Reading side-chain changes in a minibinder for a ubiquinol-cytochrome c chaperone domain

The target is a ubiquinol-cytochrome c chaperone domain-containing protein, or possibly one domain of it. Its site lies on helices that mix charged, polar and hydrophobic side chains.

Target sequence: MFSFLRKSTSSQRTIEAIYGMIVTQARQPVFYAGYGVPDTVSGRFDMVLLHLWMVLRLLRSVPGGEGASQALFDRFCGDMDDNLREMGVGDLTVPKRMRKFGEAFYGRSAAYDAAVEAGEAQLAIALDRNIFNEANAAGAERLAAYVAQTLTGLAGVAPAAFAAGKWKFPAPNAPDSKVTA

Starting minibinder, 69 residues: MTEKERRIQELSEKIDVLEDYLEKVEAEIKYLEENGLDPEKAEDLKKIKKEGMKVLKKIIKKYQRVFIE

All structures and binding effects here are computed, so they are presumably sensible estimates, but none is a measurement. Each mutant carries substitutions in the binder and is compared with the template, the best design so far.

1. What does R65K do on the binder's second helix? It is predicted to diminish binding sharply. R65 rests against target Q70 and forms a salt bridge with target D74, whereas the mutant cannot be placed reliably on the target. Lysine keeps the charge, so arginine's reach and broad hydrogen-bonding tip probably matter.

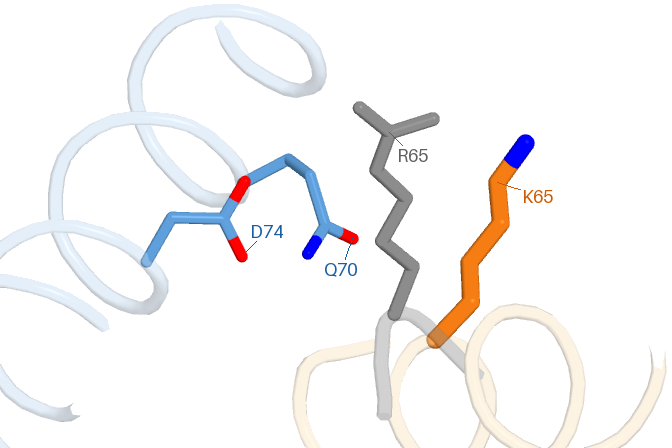
R65K beside target Q70 and D74, with the old side chain gray, the new one orange and target residues blue. Here and below, any dashes link polar atoms that lie close in one sampled model; the text counts only contacts that most of the models share.

2. How does K4T+M53Y fare, with a substitution on each helix? The modelled interface deteriorates greatly. In the template, K4 touches target Y106 and M53 touches target L92, but the mutant has no dependable binding position. Threonine may be too short or tyrosine too bulky; the pair does not separate these possibilities.

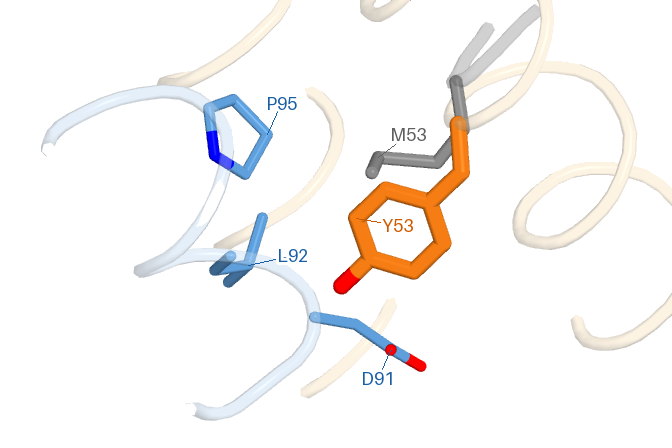
M53Y with target D91, L92 and P95.

3. What follows from K49R on the second helix? Computed binding goes down. K49 pairs with the charge of target D91 and leans on target L92. Arginine could in principle do both, but the mutant's placement is uncertain, and the contacts leave the loss unexplained.

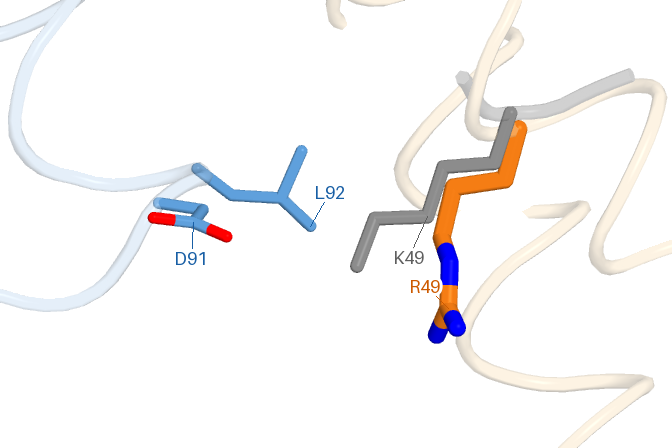
K49R near target D91 and L92.

4. How does Y63D, farther along that helix, affect binding? The mutant is predicted to bind worse. Y63 lies against target R99 and E103 and hydrogen-bonds to the latter. Aspartate yields no trustworthy arrangement, plausibly because it removes the ring and brings negative charge toward that glutamate.

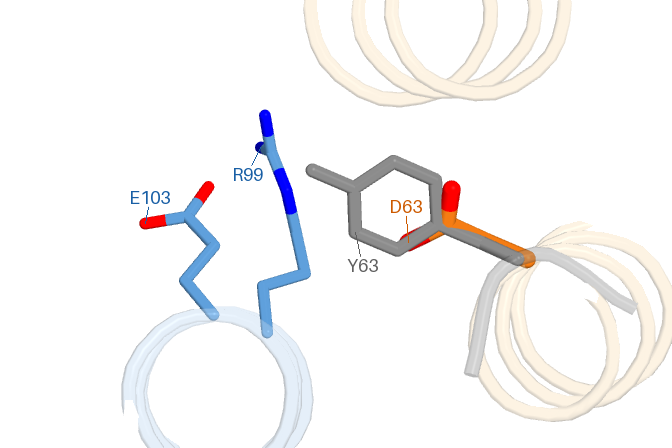
Y63D with target R99 and E103.

5. What happens with I15D on the first helix? It is predicted to diminish binding. I15 sits against target R99, and the mutant's position is unresolved. Although aspartate might attract arginine, a nonpolar surface for the arginine's long side chain seems more useful here.

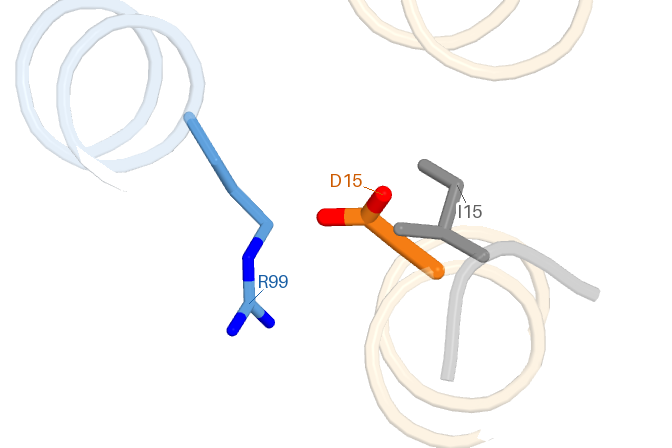
I15D next to target R99.

6. Does E26M, also on the first helix, change the picture? The modelled interface deteriorates. E26 touches target L92, so methionine looks chemically reasonable, yet no convincing complex emerges. The contacts do not reveal why.

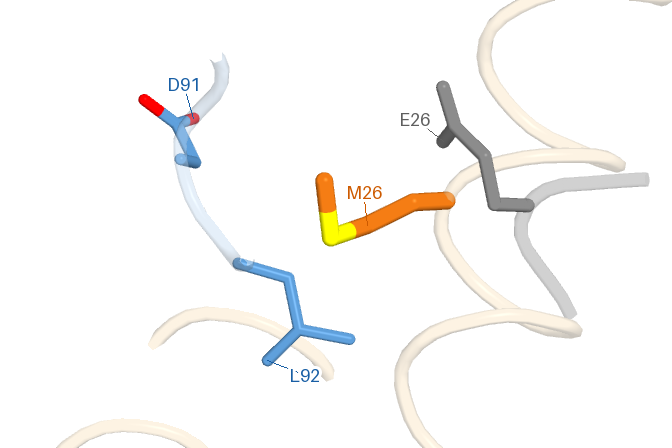
E26M near target D91 and L92.

7. What comes of K57M+I60V on the second helix? Computed binding goes up, and this mutant becomes the template. K57 has no regular partner, while M57 meets target P95. Binder position 60 shifts from target P95 to M98. Elsewhere, binder M53 gains target P95 and binder K4 leaves target Y106. Better hydrophobic coverage may explain the gain, though neither substitution can be credited alone.

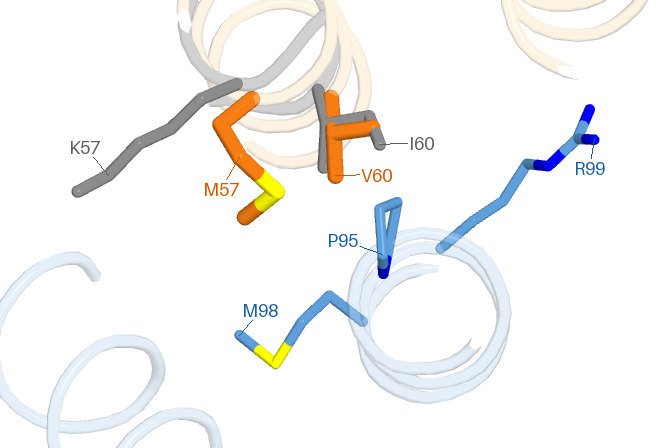
K57M+I60V with target P95, M98 and R99.

8. How does I68Y play out near the binder's C terminus? The mutant is predicted to bind much worse. I68 nestles against target F73 and F105, and tyrosine keeps both while also reaching target L56. Extra contact need not mean better fit: the large ring and its hydroxyl may suit this hydrophobic patch poorly.

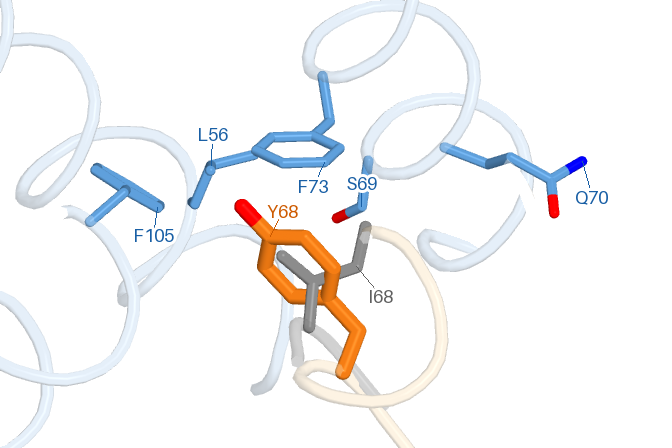
I68Y among target L56, S69, Q70, F73 and F105.

9. What about V60I+F67Y? Computed binding goes down steeply. V60 touches target M98, and F67 lies across target G102, E103 and Y106, but the mutant cannot be positioned with confidence. The added hydroxyl may be hard to accommodate, or the restored isoleucine may fit poorly alongside binder M57.

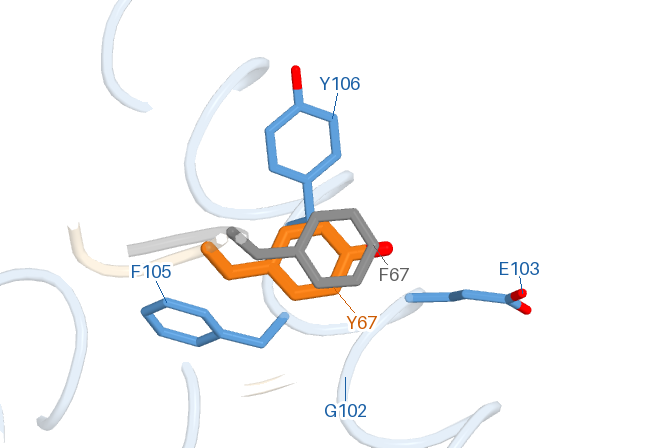
F67Y with target G102, E103, F105 and Y106.

10. What does a ring bring in E26F? The modelled interface deteriorates badly. Phenylalanine keeps the contact with target L92 and adds target D91, which does not explain the decline. Since methionine also loses here, this position may prefer a charged, water-friendly side chain.

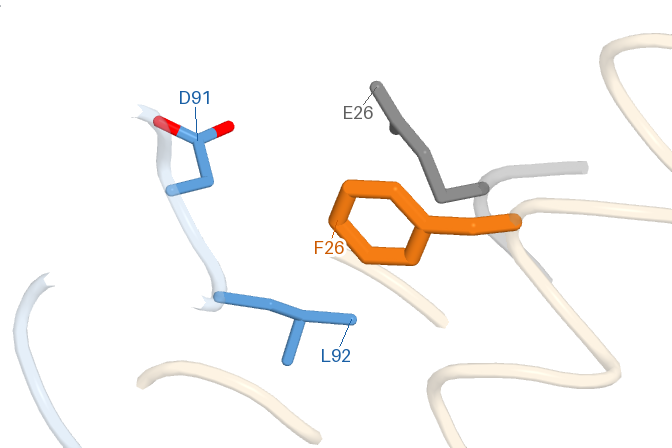
E26F beside target D91 and L92.

11. Where does M53V lead on the second helix? It is predicted to boost binding greatly and joins the template. Valine stays against target D91 and L92 but gives up target P95. Binder K4 and I8 now reach target Y106, and binder S12 adds a backbone hydrogen bond with target R99, while binder K49 loses its salt bridge to target D91. A compact, branched side chain may let the whole binder settle better.

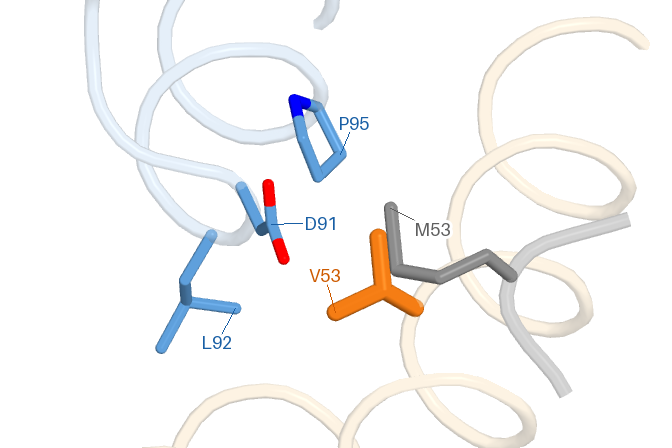
M53V with target D91, L92 and P95.

12. How does the interface respond to V60N? Computed binding goes far down. V60 is tucked against target P95, M98 and R99, and asparagine leaves the complex ill defined. The two are similar in size, so the likely cost is burying a polar amide among largely nonpolar atoms.

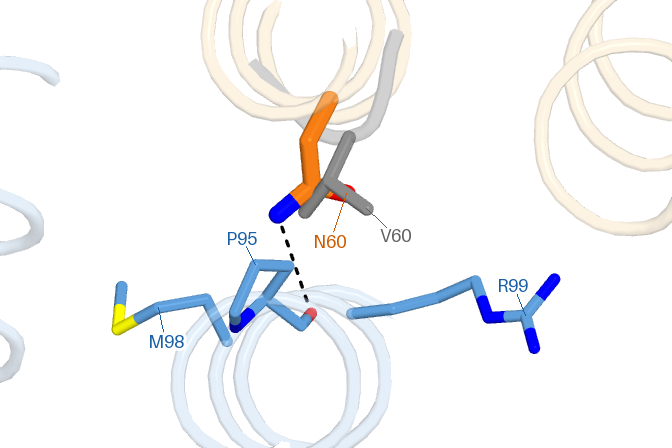
V60N among target P95, M98 and R99.

13. What is the effect of E23D on the first helix? The modelled interface improves, and the substitution is carried forward. Glutamate both lies along target K96 and forms a salt bridge with it, while aspartate keeps only the bridge. The shorter side chain may hold the same charge pair with less flexibility to give up.

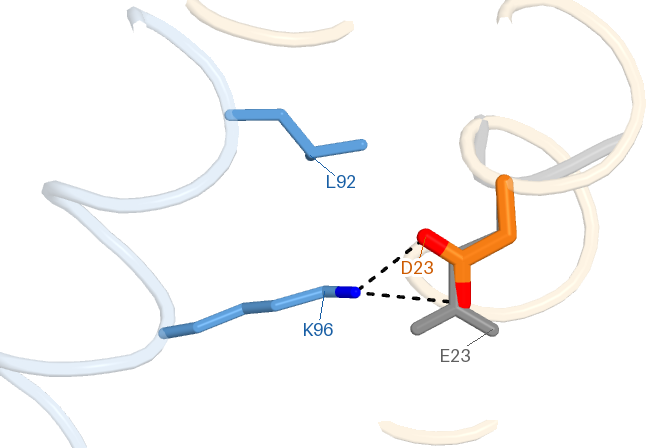
E23D near target L92 and K96.

14. Does the extra carbon of V53I matter? Computed binding is about the same, and the template keeps valine. Isoleucine meets target D91 and L92 just as valine does. Both branch close to the backbone, which supports the idea that this shape suits the position.

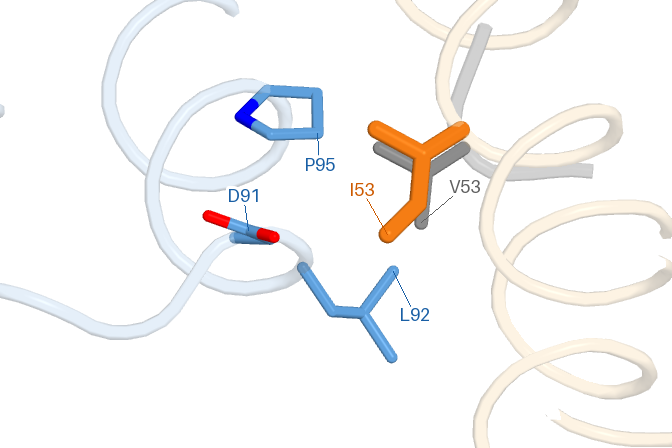
V53I beside target D91, L92 and P95.

15. How does D16Q+F67Q compare? It is predicted to bind far worse. The salt bridge from D16 to target R99 disappears, and Q67 retains target Y106 but loses target G102 and E103. Binder S12 also stops hydrogen-bonding to target R99, and binder K4 leaves target Y106. New links from binder M57 to target V94 and binder R65 to target Q70 apparently cannot compensate. Either substitution, or both, could be responsible.

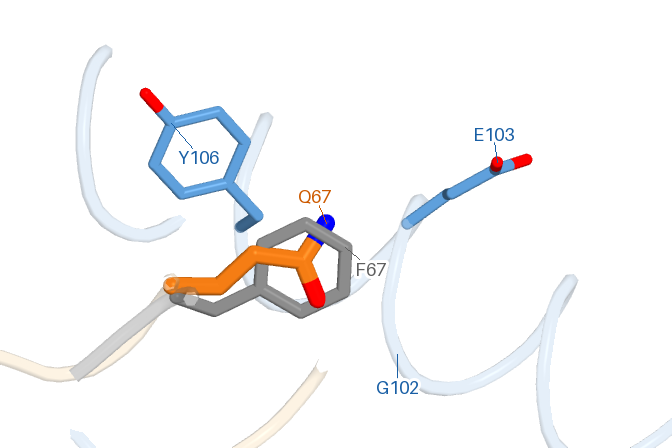
F67Q with target G102, E103 and Y106.

16. What does Y63E do? It is predicted to diminish binding. Tyrosine's contacts with target R99 and E103, hydrogen bond included, give way to a negative charge near target E103, although binder M57 picks up target V94. As with aspartate, repulsion and the missing ring are plausible causes.

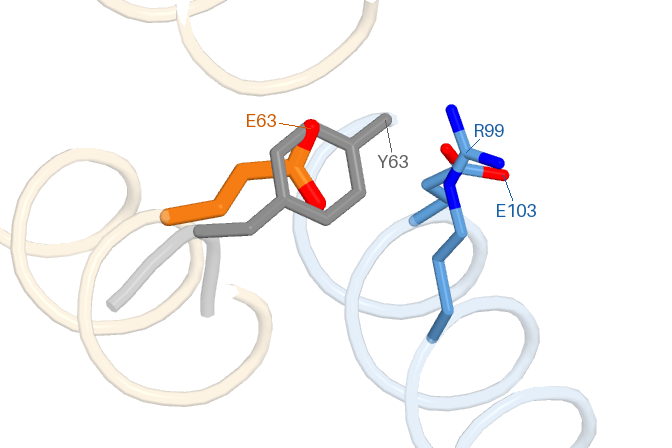
Y63E next to target R99 and E103.

17. What results from Q64M, one position along? The modelled interface is about as good as before, so glutamine stays. Q64 touches target F73 and C77 and hydrogen-bonds to the backbone of target M98. Methionine trades that bond for contact with target M98 and G102, and binder M57 reaches target V94. Added packing may offset the lost bond.

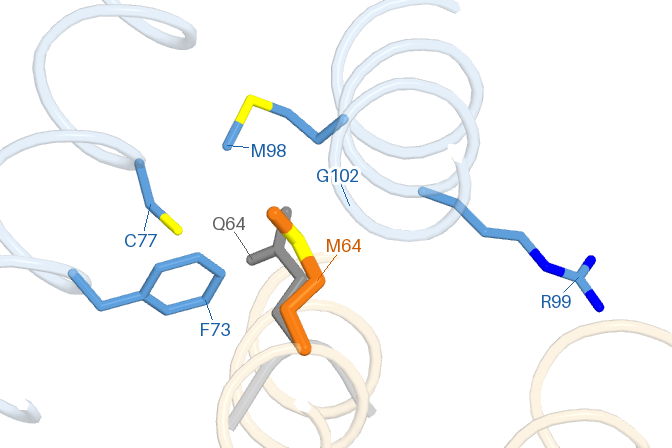
Q64M among target F73, C77, M98, R99 and G102.

The best design overall carries E23D+M53V+K57M+I60V. Its interface is modelled with confidence, and it is predicted to bind far better than the start.

Final sequence: MTEKERRIQELSEKIDVLEDYLDKVEAEIKYLEENGLDPEKAEDLKKIKKEGVKVLMKIVKKYQRVFIE

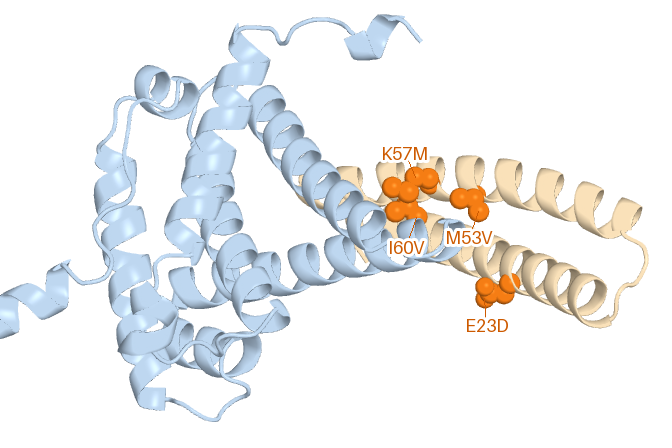
The final complex, with the target pale blue, the binder pale orange and side chains that differ from the start as orange spheres.

Against this target, the predictions favor a second helix that lays modestly sized hydrophobic side chains along target L92, P95 and M98: valine or isoleucine at binder position 53, and methionine at 57 together with valine at 60. Toward the binder's end, they favor tyrosine at 63 against target R99 and E103, glutamine or methionine at 64, and arginine at 65 for target D74. Isoleucine at 68 suits target F73 and F105. Phenylalanine at 67 appears to suit target G102, E103 and Y106, though it is only varied in pairs.

On the first helix, the preferred design surrounds target R99 with binder S12, hydrophobic I15 and acidic D16 and E19, and offers target K96 a short acid at 23. The predictions argue against acids at binder positions 15 and 63, a polar amide at 60, tyrosine at 68 and hydrophobic replacements for E26. Even exchanging lysine and arginine, at 49 or 65, is expected to weaken binding.